# Side-chain requirements of a minibinder against an Arthrobacter response regulator

The target is a response regulator transcription factor from Arthrobacter, possibly represented here by a single domain.

Target sequence: MGTQGRCVVIEEDPDIRGLLCLALSRAGFNVKTESTGAAGVHAVAEDEHVELVTVDVALPDLRGSTVLHALREVSRVPILVISARAEPVDRLTALESGATAYLTKPFRLRELQDLVHTLAPAK

The site combines a helical surface, including Asp15, Leu19, Leu22 and Arg26, with neighbouring loop residues such as Asp13 and Pro106 to Arg108. A 63-residue minibinder meets it mainly through its first and third helices.

Starting binder sequence: MDEERIERLAEIAFIYFGPDDSPEVREEVKKEVKSAWPSIKGKSVEELLEVISKLLEQALKSQ

Each variant is compared with the parent, the best design up to that point. All structures and binding effects described here are predicted by computation, and none is an experimental observation.

## L9H, I12R, G18M and E50N

The predicted effect is strongly negative, and no reliable binding pose emerges. In the parent, binder Ile12 packs against target Asp15 and Leu19, while Leu9 only grazes Asp15. The binder's Gly18 backbone hydrogen-bonds to target Arg108, and its Glu50 lies against target Leu22. Arginine at position 12 may suit the partly nonpolar surface poorly, although any of the four mutations could contribute.

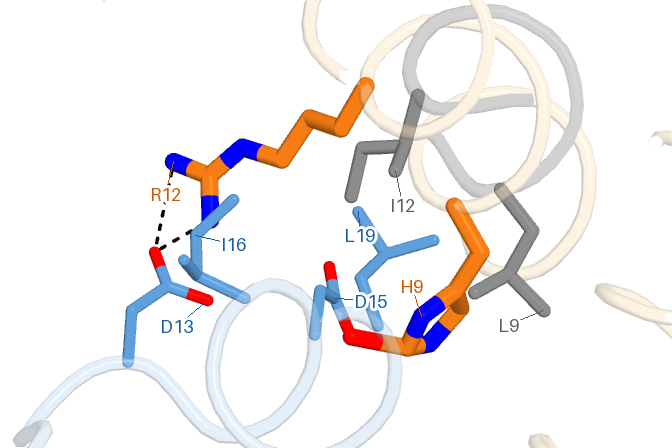
I12R and L9H near target Asp13, Asp15, Ile16 and Leu19, with old side chains gray, new ones orange and target residues blue. The close-ups each come from a single predicted structure, whose polar contacts are dashed; the discussion ignores those that don't recur across predictions.

## L9I, I15R, V45M and E46V

This combination has a negative predicted effect and leaves the placement uncertain. Besides the marginal Leu9, it replaces three binder residues that pack on the target: Ile15 on Pro106, Val45 on Asp15 and Gly18, and Glu46 on Cys21 and Leu22. Arginine would bring a positive charge near the target's Lys105 and Arg108, which is one possible cost.

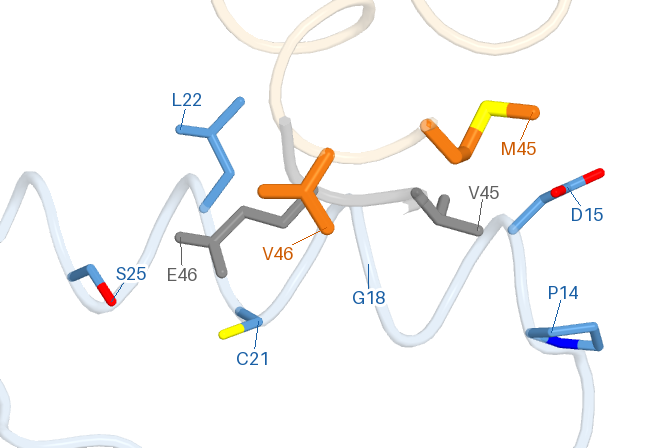
E46V and V45M beside target Pro14, Asp15, Gly18, Cys21, Leu22 and Ser25.

## G18A and E50A

Here the predicted effect is positive, and the variant becomes the parent. Binder Ala50 keeps the packing on target Leu22 without placing a carboxylate beside that hydrophobic residue. In the binder's loop, however, Ala18 lacks glycine's backbone hydrogen bond to target Arg108, and Asp20 loses its salt bridge to the same arginine. The contacts alone therefore do not explain the gain.

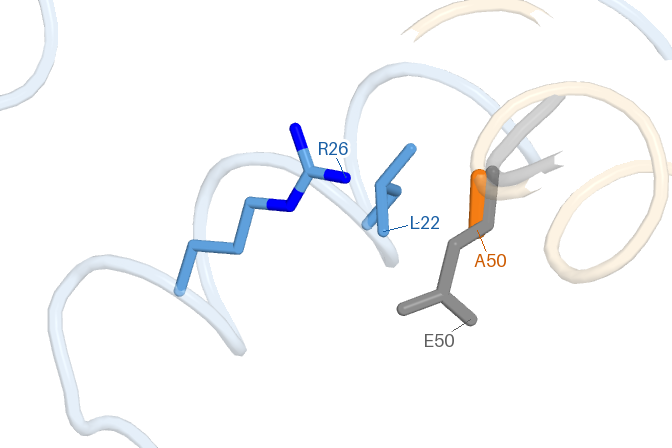
E50A next to target Leu22 and Arg26.

## F17I and E46A

A large negative effect is predicted, with no dependable pose. Binder Phe17, at the end of helix 1, covers target Leu19, Leu22 and Leu109 in the parent, and Glu46 on helix 3 reaches Cys21 and Leu22. Both replacements are smaller, so together they may leave too much of the patch around Leu22 uncovered.

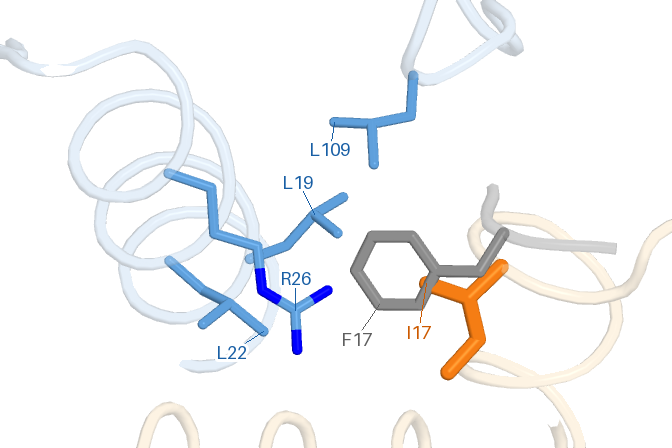
F17I near target Leu19, Leu22, Arg26 and Leu109, with the variant superposed on the parent's pose.

## L9H, I12V and L49A

The predicted effect is again strongly negative, and the model cannot place the binder with confidence. Binder Ile12 and Leu49 pack on target Leu19 from different helices, and both are shortened here. Losing that hydrophobic bulk is a plausible cause, though the polar histidine at position 9, near target Asp15, may also matter.

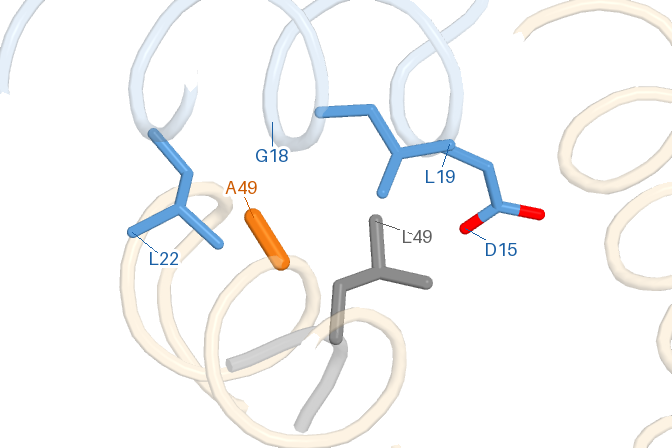
L49A facing target Asp15, Gly18, Leu19 and Leu22.

## L9Y, A18G and S53P

These mutations give a strongly negative prediction and no settled pose. Proline removes the binder's Ser53 hydroxyl, which hydrogen-bonds to target Arg26, and probably distorts helix 3. Tyrosine adds bulk where binder Leu9 only brushes target Asp15, while glycine restores the original loop residue in place of an alanine with no stable contact.

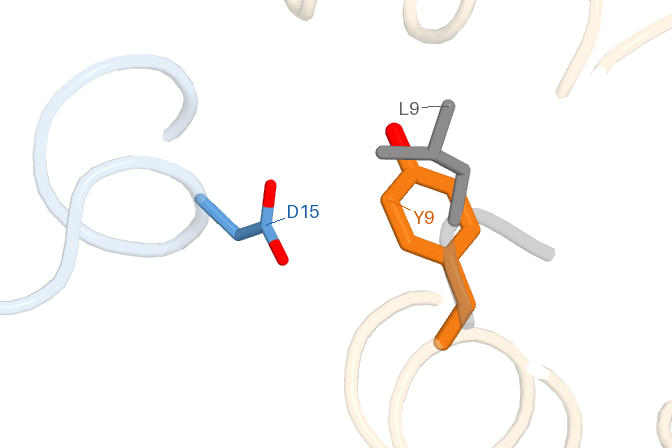
L9Y near target Asp15.

## I15P, F17I, P19G and V45P

For this set, the predicted effect is large and negative, and the binding mode is unresolved. Three packing residues of the binder change: Ile15 against target Pro106, Phe17 against the leucine patch, and Val45 against Asp15 and Gly18. Binder Pro19 has no persistent contact. Proline cannot donate a backbone hydrogen bond, so at position 15 it could disrupt the end of helix 1.

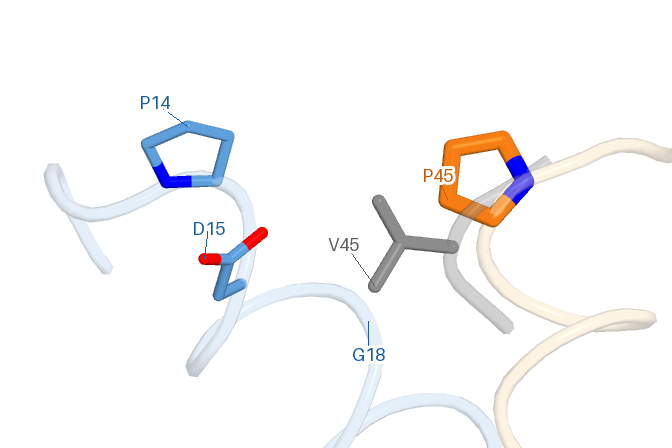
V45P by target Pro14, Asp15 and Gly18, with the variant overlaid on the parent's pose.

## F17M and A18E

The pair has a strongly negative predicted effect, without a trustworthy pose. Methionine stays hydrophobic but is more flexible than binder Phe17 and may fit target Leu19, Leu22 and Leu109 less snugly. Glutamate adds charge at a loop position that has no steady target contact in the parent. Their separate effects are unknown.

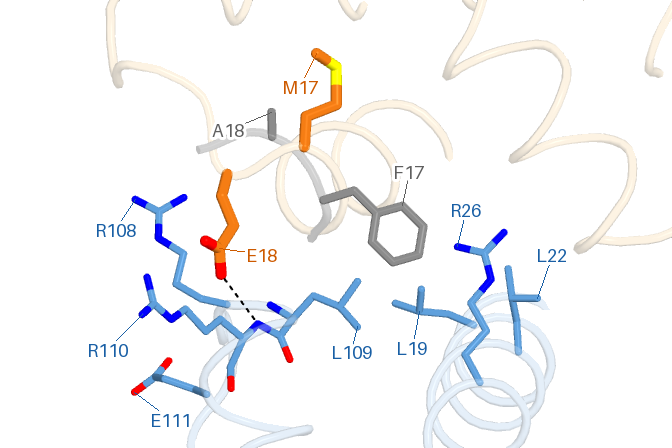
F17M and A18E near target Leu19, Leu22, Arg26 and Arg108 to Glu111.

## R8Q, Y16W and F17N

The prediction is strongly negative, and no convincing complex forms in the model. Glutamine cannot reproduce the salt bridges from binder Arg8 to target Asp13 and Asp15. Tryptophan enlarges binder Tyr16, which fits against target Leu19, Pro106 and Phe107, and asparagine puts a polar group where Phe17 meets the target's leucines. Each could weaken the predicted binding.

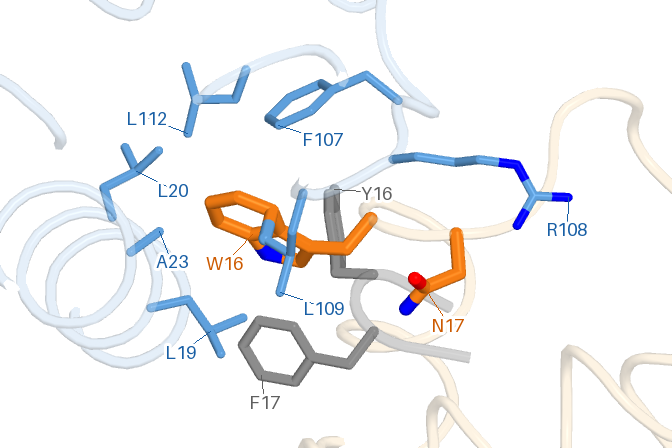
Y16W and F17N among target Leu19, Leu20, Ala23, Phe107, Arg108, Leu109 and Leu112.

## E46Q, L49F and L60I

These helix 3 mutations have a positive predicted effect and are carried forward. Binder Gln46 preserves the packing on target Cys21 and Leu22 without a charge. Phe49 keeps leucine's contact with target Leu19 and extends it to Asp15, while binder Ile12 shifts from target Leu19 to Ile16. Position 60 stays out of contact. A fuller, less charged surface may explain the gain, but no mutation is tested alone.

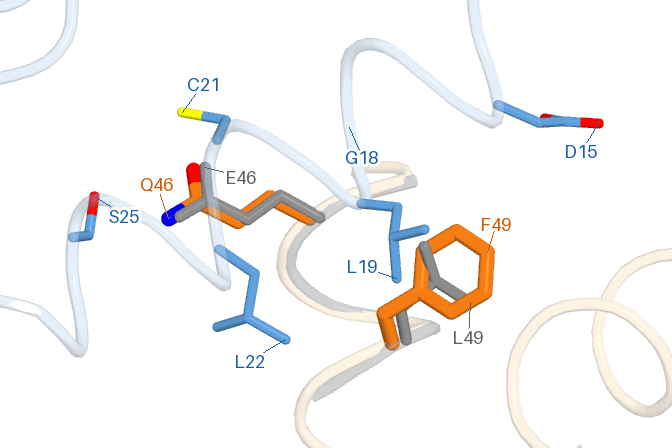
E46Q and L49F against target Asp15, Gly18, Leu19, Cys21, Leu22 and Ser25.

## R5E, R8Y and V45A

The predicted effect is negative by a wide margin, and the pose becomes unreliable. In the parent, binder Arg5 forms a salt bridge with target Asp15, and Arg8 with both Asp13 and Asp15. Both positive charges disappear, and Glu5 would be expected to repel the aspartates. Alanine also trims binder Val45, which rests on target Asp15 and Gly18.

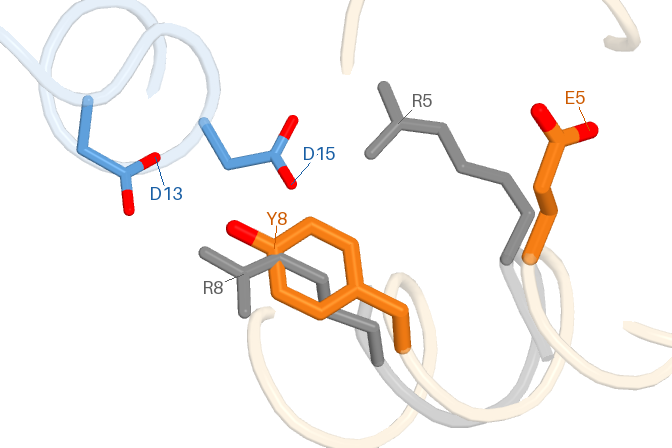
R8Y and R5E near target Asp13 and Asp15, with the variant placed on the parent's pose.

## I15V, F17I and P19G

A positive effect is predicted, making this the new parent. Binder Val15 retains the packing on target Pro106 and gains a backbone hydrogen bond to Arg108. Ile17 contacts target Leu19 and Leu109, as Phe17 does in the parent, and Gly19, like proline, only skims Arg108. Binder Tyr16 gains target Ile16, while Ala50 loses Leu22.

The smaller residues may let the end of helix 1 settle against the target's loop. F17I is evidently acceptable here, so its earlier negative results probably reflect the accompanying mutations or the different parent.

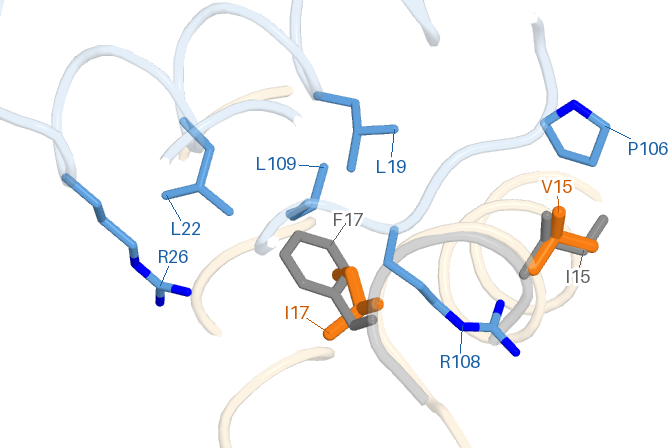
F17I and I15V beside target Leu19, Leu22, Arg26, Pro106, Arg108 and Leu109.

## E4A, S39K and V45P

The predicted effect of this trio is negative. Binder Pro45 packs on target Pro14 and Asp15, whereas valine contacts Asp15 and Gly18. Binder Gln46 picks up target Gly18, and Phe49 gains packing on Asp15. Positions 4 and 39, in helices 1 and 2, have no lasting target contact before or after, and the contacts offer no clear reason for the decline.

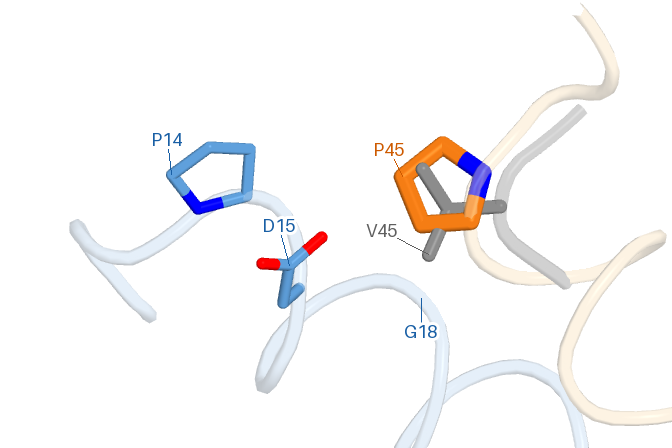
V45P alongside target Pro14, Asp15 and Gly18.

## A10L, R26Q, K30R and V45P

This time the predicted effect is positive, and all four mutations are retained. Binder Pro45 exchanges valine's contacts for packing on target Pro14 and sits at the start of helix 3, where proline is usually well tolerated. Binder Gln46, Phe49 and Ala50 gain packing on target Gly18, Asp15 and Leu22, respectively.

Binder positions 10, 26 and 30 make no steady target contact and may act through the fold. Because V45P also occurs in the preceding variant, it cannot by itself account for the difference between them.

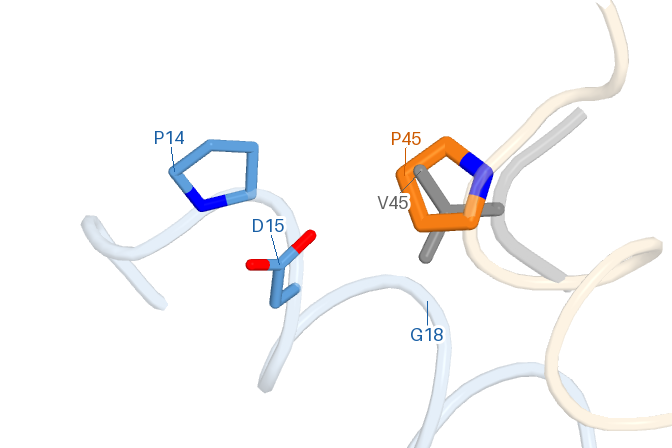
V45P shown with target Pro14, Asp15 and Gly18.

## R5K, L9F, F14T and F49I

The model predicts a large negative effect and finds no secure pose. Isoleucine removes the binder's Phe49 ring from target Asp15 and Leu19, and lysine keeps the charge of Arg5 but may pair less well with Asp15. Binder Leu9 and Phe14 only brush target Asp15 and Arg108, respectively, so their replacement might instead disturb the binder's own packing.

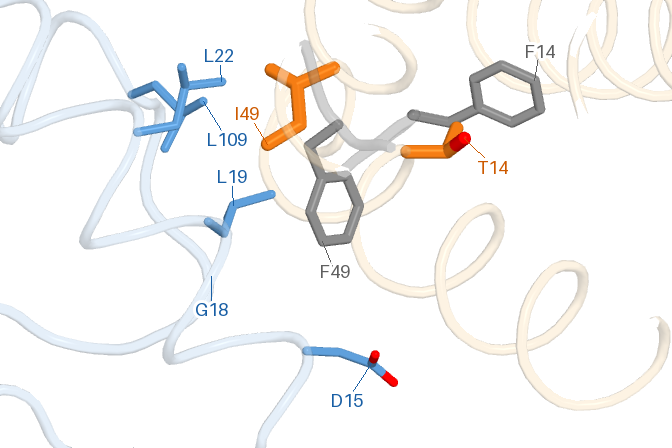
F49I and F14T with target Asp15, Gly18, Leu19, Leu22 and Leu109.

## F14Y, V15A, Y16N and Q46M

The predicted effect is strongly negative. Binder Asn16 keeps target Leu19 and packs on and hydrogen-bonds to Lys105, but loses tyrosine's packing on Pro106 and Phe107 and its backbone hydrogen bond with Leu109. Ala15 only grazes target Lys105 and Pro106, giving up valine's backbone bond to Arg108. Tyr14 stays marginal, and Met46 reproduces glutamine's contacts. The weakened hold on the target's loop is the likeliest explanation.

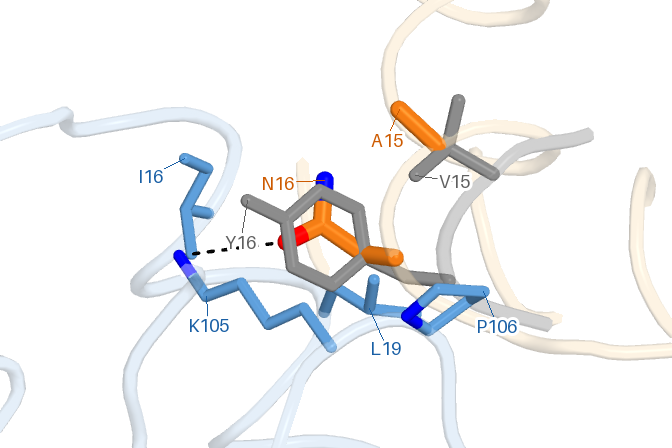
Y16N and V15A near target Ile16, Leu19, Lys105 and Pro106, with the parent superposed on the new pose.

## What the predictions favor

The best design is the variant that adds A10L, R26Q, K30R and V45P to the earlier retained mutations. It is predicted to be far better than the start and has a confidently modelled interface.

Final binder sequence: MDEERIERLLEIAFVYIAGDDSPEVQEEVRKEVKSAWPSIKGKSPQELFAVISKLLEQAIKSQ

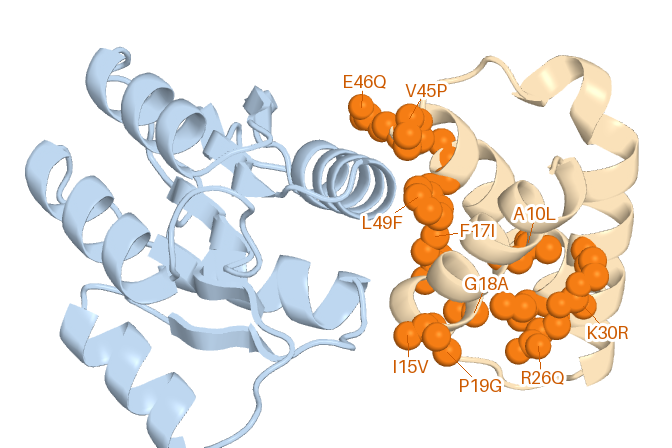
The final complex, with the target pale blue, the binder pale orange and side chains that differ from the start as orange spheres.

On helix 1, the predictions favor arginines at binder positions 5 and 8 opposite the target's Asp13 and Asp15, and Ile12 against Asp15 and Ile16. Hydrophobic Val15 and Ile17 flank the aromatic Tyr16, together covering target Leu19, Pro106, Phe107 and Leu109. The backbones of binder Val15, Tyr16 and, in this design, Ala18 hydrogen-bond to target Arg108 or Leu109.

On helix 3, they favor uncharged residues: Pro45 on target Pro14, Gln46 over Gly18, Cys21 and Leu22, a large Phe49 on Asp15 and Leu19, a small Ala50 on Leu22, and Ser53 hydrogen-bonded to Arg26.

They weigh against replacing the two arginines or Leu9, shrinking positions 12 or 49, putting asparagine at 16 or 17, and introducing proline at 15 or 53. Since every variant combines mutations, these preferences are inferred from groups of changes and remain unproven for single residues.